# Substitutions in a nanobody against methylated-DNA--protein-cysteine methyltransferase

The target is a bacterial methylated-DNA--protein-cysteine methyltransferase, and the binder is a nanobody. Residues in both are numbered sequentially along the chains shown.

Target sequence: MFRSKKIQTPLGEMLAIKSEKGLCMLEFFDGKSTEKQLKEIENLGEILEKDDEILNRLETELNNYFKGNLKEFTIPLDLIGTDFQKKVWNELIKIPFGETRSYKDQSIAVGDLLAIRAVANANGKNKIAIVVPCHRVIGSDGSLTGYAGGKKRKQFLLELESKQLNLF

Starting nanobody: EVQLVESGGGLVQAGGSLRLFCAASGFSVDDYSMAWLRQAPGKRREWVALIWVTGITEYADSVKDRFTISRDNAKNTVSLQMNSLKPEDTAIYFCARIWLPEITLWGQGTQVTVSS

Structure prediction before any mutation:
Amino acid sequence: MFRSKKIQTPLGEMLAIKSEKGLCMLEFFDGKSTEKQLKEIENLGEILEKDDEILNRLETELNNYFKGNLKEFTIPLDLIGTDFQKKVWNELIKIPFGETRSYKDQSIAVGDLLAIRAVANANGKNKIAIVVPCHRVIGSDGSLTGYAGGKKRKQFLLELESKQLNLF
Amino acid sequence: EVQLVESGGGLVQAGGSLRLFCAASGFSVDDYSMAWLRQAPGKRREWVALIWVTGITEYADSVKDRFTISRDNAKNTVSLQMNSLKPEDTAIYFCARIWLPEITLWGQGTQVTVSS
Repeated sequence: MFRSKKIQTPLGEMLAIKSEKGLCMLEFFDGKSTEKQLKEIENLGEILEKDDEILNRLETELNNYFKGNLKEFTIPLDLIGTDFQKKVWNELIKIPFGETRSYKDQSIAVGDLLAIRAVANANGKNKIAIVVPCHRVIGSDGSLTGYAGGKKRKQFLLELESKQLNLF
Repeated sequence: EVQLVESGGGLVQAGGSLRLFCAASGFSVDDYSMAWLRQAPGKRREWVALIWVTGITEYADSVKDRFTISRDNAKNTVSLQMNSLKPEDTAIYFCARIWLPEITLWGQGTQVTVSS
């Protein structure tokens, strides 16, 4: 049912899991939510660590992303969550490479300005790091809080996506 | 109060080594990506080394395997170890602080002169 792959990245080892429909989890092994998210998927079906064409393509796209050579992922996604969570995550996907959005603007894009805390909570429940770009949502003052992989990883991803850091 | 101060420059013979230091005040070097740049006489300023906020390092091809950038959070410094120095490494070396997507702070620079 589910297949998994361990993927080495400059930010650390990540666990990728796909269903028959697409990628449903991509997280750092040392992430605070990773064990809980893994258990959620295990409750839905058996996970097999086995060669998979989609997961191999994800590894290639991640390598290109970290080199600055890929701006859009093409991996099919299977977003597993509530209807509200999926609405938030689908709005994240619309944020382009190298751009950011405030939590307030994210709430407006979701269509519920008064639900900023609920949107932020759903944002933090994203199981598909990087590909669903929750790192692109920041505080209105530019603060980099609220990333499951940690503040430094969020900062790295944002700086990598910036053309001003083409230093070499 | 927020500043970067470079030190450790000087005259050294080709093949020698030198260690530059960049002391930060008013902020923590642990919170930023940091870089060394250099400018030789009559040349454009060029990037030398980068240490990302995560600790990942990158180097210009001309200094790769000879230079090492590092961070000391306890002393709030960034350093550049320069080995196997060549006359073409002669330049003023600048420390810089980076915050999305800009260089937000520069030091005054320290002169490195490599004699043949």

Every structure and every binding effect described here is computed, not measured.

## W52H/T54F

The starting design is the first reference. This mutant changes two CDR2 residues of the binder. Trp52 lies against the target's Phe156, Glu159, Leu160 and Leu165, while Thr54 touches Leu11, Lys152 and Phe156. The substitutions put a smaller, more polar ring at 52 and a much larger, purely hydrophobic one at 54.

The pair is predicted to be very harmful, and the reference stands. Neither new side chain can be placed reliably in the model, so its contacts are unknown. A size mismatch at one or both positions is a plausible cause, but the two effects cannot be separated.

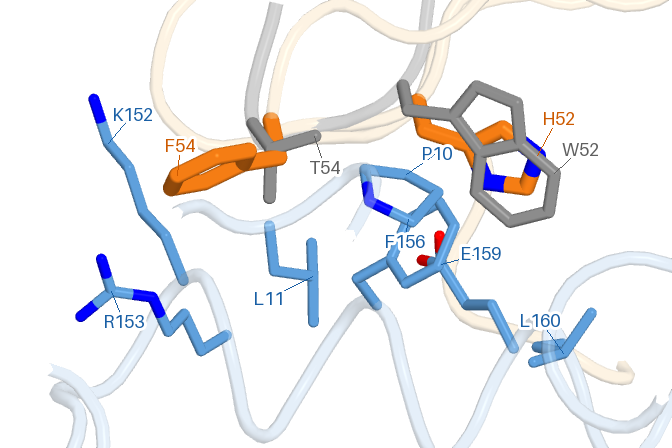
W52H and T54F near target residues Lys152, Phe156 and Glu159, with old side chains gray, new ones orange and the target's residues blue. Throughout, dashed lines are the polar contacts of just the one model drawn; a bond that most other predictions lack is treated as absent in the text.

## W52Y/E102K

Trp52 is changed again, now to tyrosine, together with Glu102 near the end of CDR3. Trp52 has the four target contacts described above; Glu102 has no lasting contact with the target. The second substitution reverses a charge.

This mutant is a better predicted binder and becomes the reference, carrying both substitutions. Tyr52 keeps Phe156 and Glu159 but gives up Leu160 and Leu165, and Lys102 still makes no lasting contact. Elsewhere, binder Pro101 gains target Leu167, and the backbone hydrogen bond from Asp31 to Gln155 disappears. Tyrosine may suit this mixed site because it is both aromatic and polar, but the share due to each substitution is unknown.

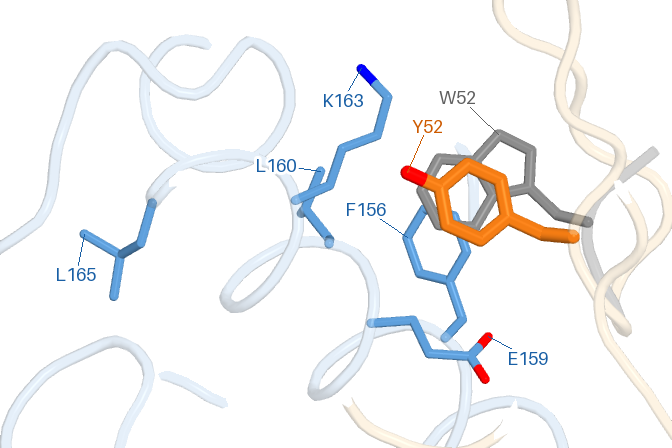
W52Y beside target residues Phe156, Glu159 and Leu160.

## Y52R

In the reference, Tyr52 rests on target Phe156 and Glu159. Arginine replaces its aromatic ring with a long, positively charged chain, next to an acidic target residue.

The mutant is a poorer predicted binder, so Tyr52 stays. Arg52 does form a salt bridge with Glu159 and still touches Phe156. Around it, however, binder Glu58 loses its salt bridge with Lys163, Leu50 loses contact with the same lysine, and Ile98 exchanges Phe168 for Leu165; Trp47 gains Leu167. The new charge pair probably does not repay the loss of an aromatic ring against Phe156.

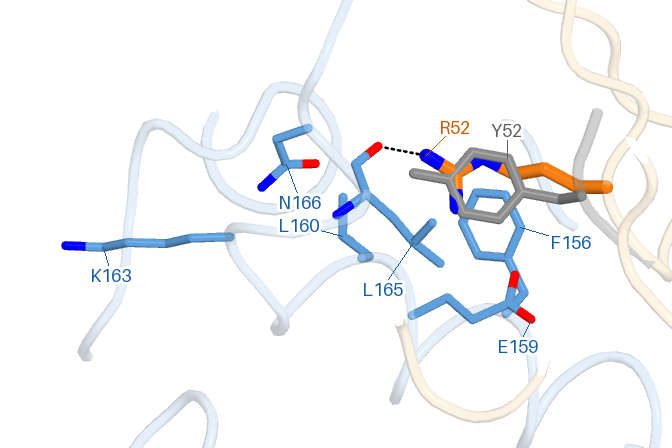
Y52R beside target residues Phe156, Glu159 and Lys163.

## D30E

Asp30, in CDR1, forms a salt bridge with the target's Lys152. Glutamate has the same negative charge on a side chain one carbon longer.

The substitution is predicted to be harmless: the mutant ranks level with the reference, which is kept. Glu30 makes only slight contact with Lys152 in the model, yet the prediction hardly moves. Retaining the negative charge near this lysine may be what matters, more than the exact length of the side chain.

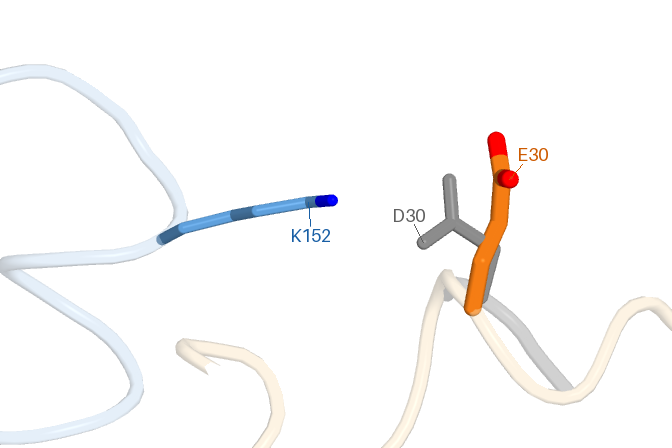
D30E beside target residue Lys152.

## D31G/I56F

Asp31, in CDR1, has only a marginal contact with target Gln155 in the reference. Ile56, in CDR2, sits against Pro10 and Phe156. One substitution removes a side chain, and the other replaces a branched aliphatic residue with an aromatic one.

The pair is predicted to be harmful, and neither substitution is adopted. Gly31 makes a backbone hydrogen bond to Gln155, and Phe56 touches the same two target residues as isoleucine did. Binder Pro101 loses Leu167. The local contacts do not account for the result, nor do they show which substitution is responsible.

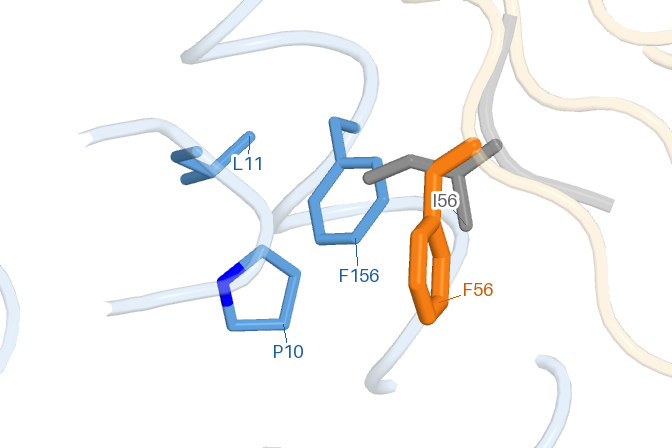
I56F beside target residues Pro10, Leu11 and Phe156.

## D30G/E58Q

Two acidic binder residues are neutralized here. Asp30 forms a salt bridge with target Lys152, and Glu58, in CDR2, both touches Lys163 and forms a salt bridge with it.

Predicted binding is poorer, and both acids remain in the reference. Gly30 keeps a backbone hydrogen bond to Lys152, but its salt bridge is gone, and Gln58 has no lasting target contact. Leu50 also loses Lys163, Pro101 loses Leu167, and Ile98 moves from Phe168 to Leu165. Losing negative charge opposite two lysines is a likely cause, though the pair does not reveal which loss weighs more.

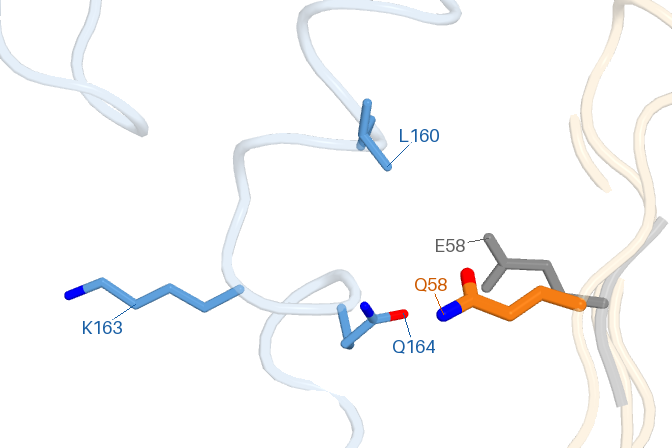
E58Q beside target residues Leu160, Lys163 and Gln164.

## V53G

Val53, in CDR2, lies against target Lys152 and Gln155. Glycine removes its side chain entirely.

The substitution is predicted to be very harmful, and valine is retained. Gly53 has only a faint contact with Lys152, and the neighboring Thr54 loses Phe156. The missing hydrophobic bulk probably leaves this part of the interface poorly filled.

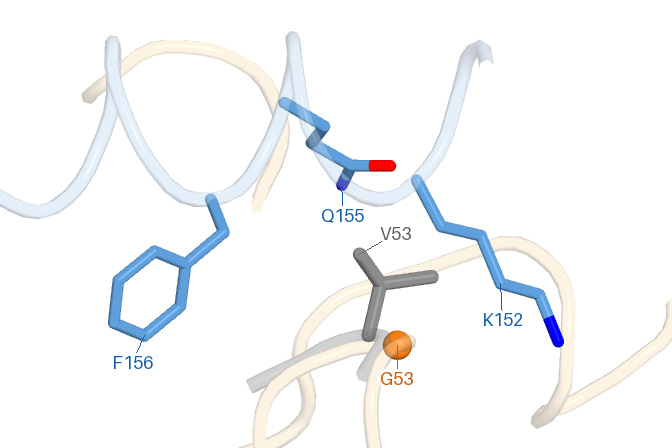
V53G beside target residues Lys152, Gln155 and Phe156.

## T54S

Thr54 touches target Lys152 and Phe156 in the reference. Serine keeps the hydroxyl group and drops a single methyl group.

Small as it is, the change makes a far poorer predicted binder, and threonine stays. The model does not position Ser54 reliably, so there are no new contacts to compare. The lost methyl group, which could rest against Phe156, is a reasonable suspect.

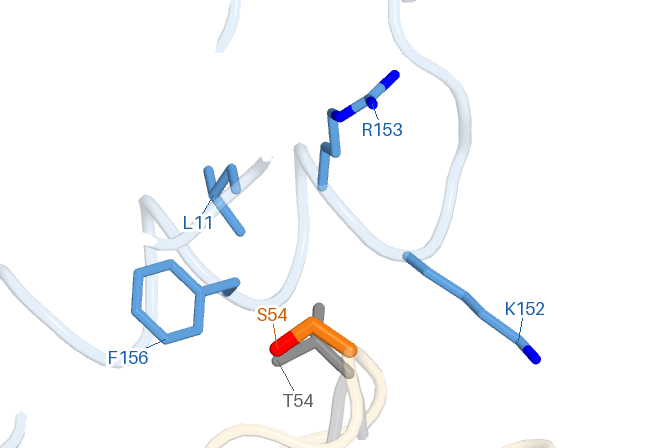
T54S beside target residues Leu11, Lys152 and Phe156.

## L100K

Leu100, in CDR3, sits against target Leu144, Leu158 and Glu159. Lysine is of similar length but ends in a positive charge.

This mutant is a poorer predicted binder, and the reference does not change. Lys100 still touches Leu144 and Leu158, and it adds contact with Gly142, including a side-chain hydrogen bond to that residue's backbone. Its own backbone hydrogen-bonds to Glu159. Pro101 loses Leu167. Placing a charge beside two leucines probably costs more than the added hydrogen bond returns.

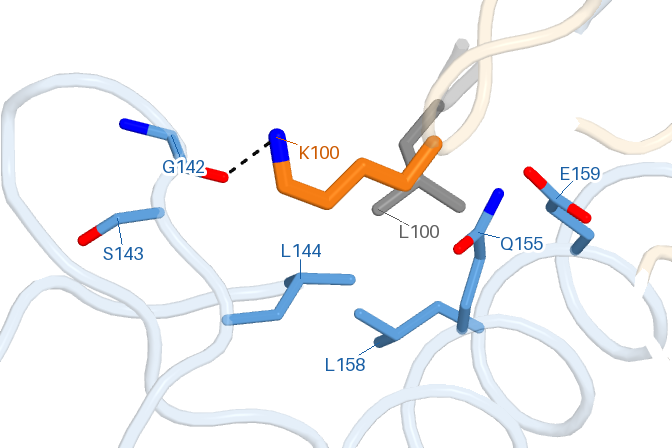
L100K beside target residues Gly142, Leu144, Leu158 and Glu159.

## P101G

Pro101, next along CDR3, touches target Ser162 and Leu167. Glycine takes away its ring and leaves no side chain.

The substitution is predicted to be helpful. P101G therefore joins W52Y and E102K in the reference. Gly101 has only slight contact with Glu159 and Ser162, and Ile98 loses Phe168, while Asp31 regains its backbone hydrogen bond to Gln155. Direct contacts at position 101 shrink, so they do not explain the gain; a smaller residue may simply let the loop fit more easily.

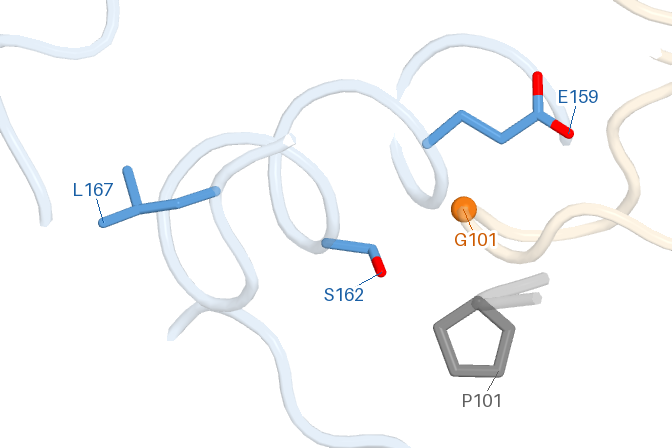
P101G beside target residues Glu159, Ser162 and Leu167.

## L100R

Leu100 now touches target Leu144 and Leu158, and its backbone hydrogen-bonds to Glu159. Arginine is longer than leucine and positively charged.

Predicted binding is again poorer, and leucine is kept. Arg100 retains the backbone hydrogen bond to Glu159 and forms another to the target's Thr100, but its contacts with both leucines vanish. Glu58 also loses its salt bridge with Lys163. As with lysine, a charged side chain seems ill suited to this hydrophobic spot.

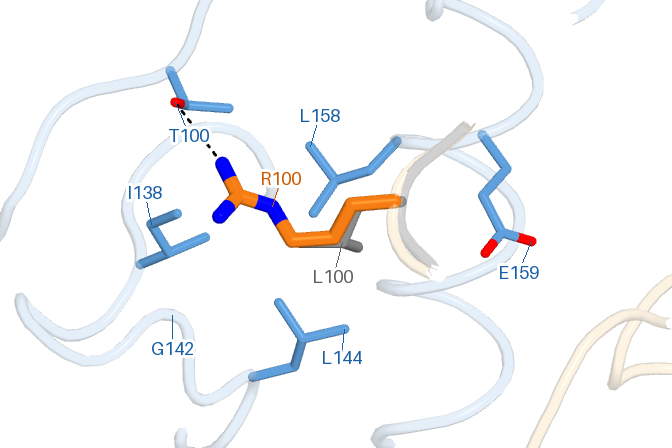
L100R beside target residues Thr100, Leu144, Leu158 and Glu159.

## L50M/L100V

Leu50, in CDR2, makes a weak contact with target Lys163. Leu100 has the contacts just described. Both substitutions keep the side chains hydrophobic: methionine is more flexible than leucine, and valine is shorter.

The double mutant is predicted to be harmful, so neither change is carried forward. Met50 makes a weak contact with Glu159 instead, while Val100 holds on to Leu144, Leu158 and the backbone hydrogen bond. These contacts give no clear reason. Valine's smaller size may fill the site less well, but L50M could equally contribute.

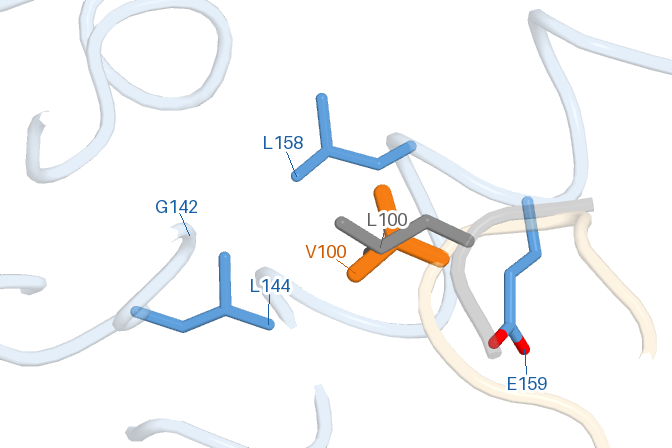
L100V beside target residues Leu144, Leu158 and Glu159.

## Y32L/L100P

Tyr32, in CDR1, is only marginally in contact with target Gln155, and Leu100 is as before. Leucine removes an aromatic ring and a hydroxyl group at 32; proline introduces a rigid ring at 100.

The pair is predicted to be very harmful, and the reference is unaltered. Leu32 keeps the marginal contact. Pro100 touches Gln155, Leu158 and Glu159 but loses Leu144 and the backbone hydrogen bond to Glu159, and Asp31 loses its bond to Gln155. New contacts appear from Ile98 and Ile103 to Phe168 and from the Gly101 backbone to Ser162. Proline's rigidity may disturb the loop, although Y32L is not ruled out.

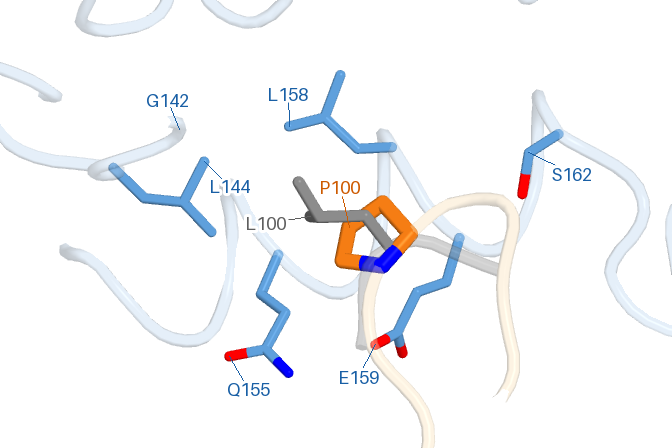
L100P beside target residues Leu144, Gln155, Leu158 and Glu159.

## I56F/G101T

I56F returns in a new pairing. Ile56 touches target Pro10 and Phe156; Gly101 lies lightly near Glu159 and Ser162. Threonine restores a side chain at 101.

The result is a poorer predicted binder, and both original residues stay. Phe56 keeps the same two contacts, and Thr101 settles against Ser162. Trp47 gains Lys163, Tyr52 gains Leu160 and Ile98 gains Glu159. More contacts accompany a worse prediction, so contacts do not explain it; added bulk at either position is one possibility.

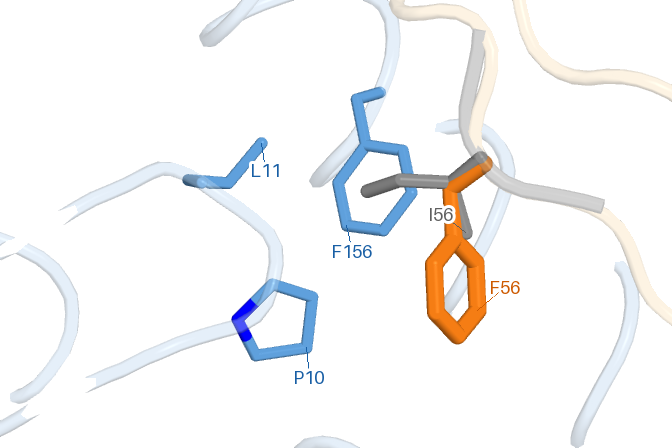
I56F beside target residues Pro10, Leu11 and Phe156.

## D30N/Y32N

Asp30 has both a salt bridge and a backbone hydrogen bond to target Lys152, and Tyr32 grazes Gln155. Asparagine is neutral at 30 and small and polar at 32.

This pair is predicted to be harmful and is not adopted. Asn30 keeps the backbone hydrogen bond but not the salt bridge, and Asn32 has no lasting contact. The Asp31 hydrogen bond to Gln155 and the Glu58 salt bridge with Lys163 are lost too, while Trp47 gains Leu165 and Gly101 gains a backbone-to-backbone hydrogen bond with Asn166. The missing negative charge at 30 is a likely factor, with Y32N a possible partner.

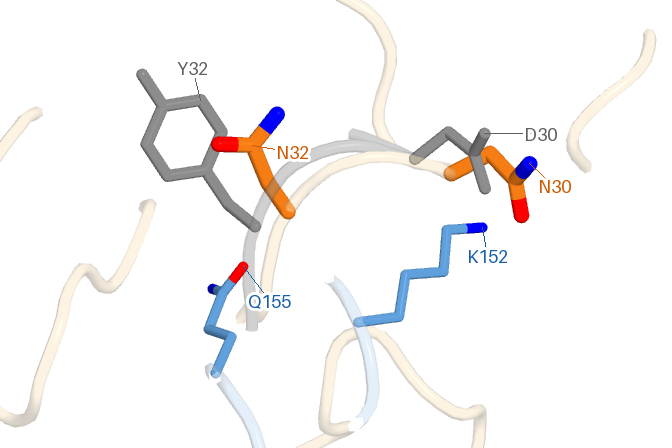
D30N and Y32N beside target residues Lys152 and Gln155.

## Y52L

Tyr52 still rests on target Phe156 and Glu159. Leucine is hydrophobic but has neither ring nor hydroxyl group.

The substitution is predicted to be very harmful, and tyrosine remains. Leu52 touches Phe156 but no longer Glu159, and Asp30 loses its backbone hydrogen bond to Lys152. Greasiness alone seems insufficient here: the aromatic ring, the polar group or both are probably needed.

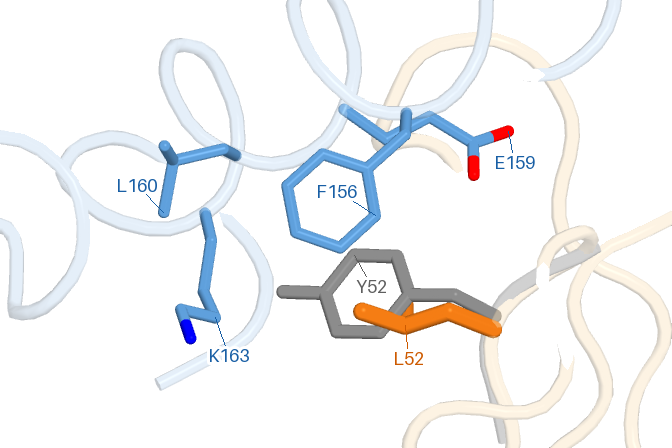
Y52L beside target residues Phe156, Glu159 and Lys163.

## W99F

Trp99, in CDR3, touches target Leu144 and Gln155. Phenylalanine is also aromatic, but it is smaller and lacks the indole NH.

The mutant is a poorer predicted binder, and tryptophan is kept. Phe99 touches the same two residues, so the contact pattern does not explain the loss. The smaller ring may cover less of the surface.

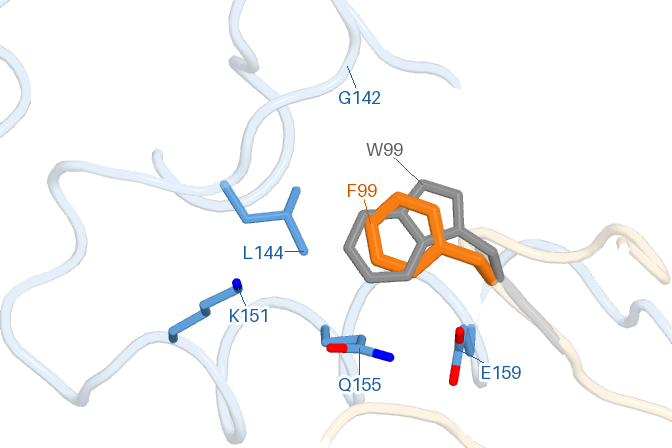
W99F beside target residues Leu144 and Gln155.

## Final design

The overall best is the mutant reached at P101G, which differs from the starting nanobody by W52Y, E102K and P101G. It is a far better predicted binder than the start, though its modelled interface carries only moderate confidence.

Final nanobody: EVQLVESGGGLVQAGGSLRLFCAASGFSVDDYSMAWLRQAPGKRREWVALIYVTGITEYADSVKDRFTISRDNAKNTVSLQMNSLKPEDTAIYFCARIWLGKITLWGQGTQVTVSS

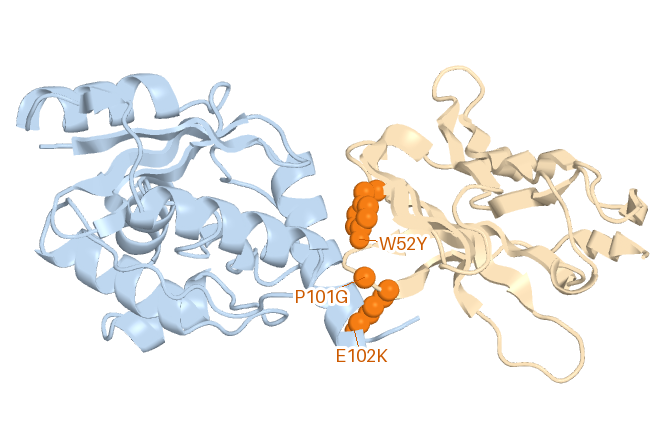
The whole final complex, with the target pale blue, the binder pale orange and the side chains that differ from the start shown as orange spheres.

## What this target wants from a binder

The predictions favor a nanobody that covers the target helix residues Lys152, Gln155, Phe156, Glu159 and Lys163, and reaches the nearby Leu144 and Leu158.

CDR2 carries much of this. Position 52 favors tyrosine: arginine and leucine each do worse alone, histidine fails only in a pair, and the gain over tryptophan came together with E102K. Position 53 needs the bulk of valine rather than glycine. Position 54 favors threonine, since even serine is costly. At 56, isoleucine is the safer choice, although phenylalanine was tried only in pairs.

Acidic side chains suit the lysines. Aspartate and glutamate are predicted to be equivalent at position 30, opposite Lys152, and Glu58 pairs with Lys163. Neutral replacements at both positions accompany poorer predictions, but always in combination with another change.

In CDR3, position 100 favors leucine between Leu144 and Leu158. Lysine and arginine are each unfavorable there, while valine and proline were tested only alongside other changes. Tryptophan is preferred to phenylalanine at 99, and glycine to proline at 101.

The predictions advise against charge at position 100, lost bulk at 53 or 54, and a non-aromatic residue at 52. They also caution against counting contacts: Y52R gains a salt bridge and L100K a hydrogen bond, yet both are poorer predicted binders, whereas P101G gives up contacts and is a better one.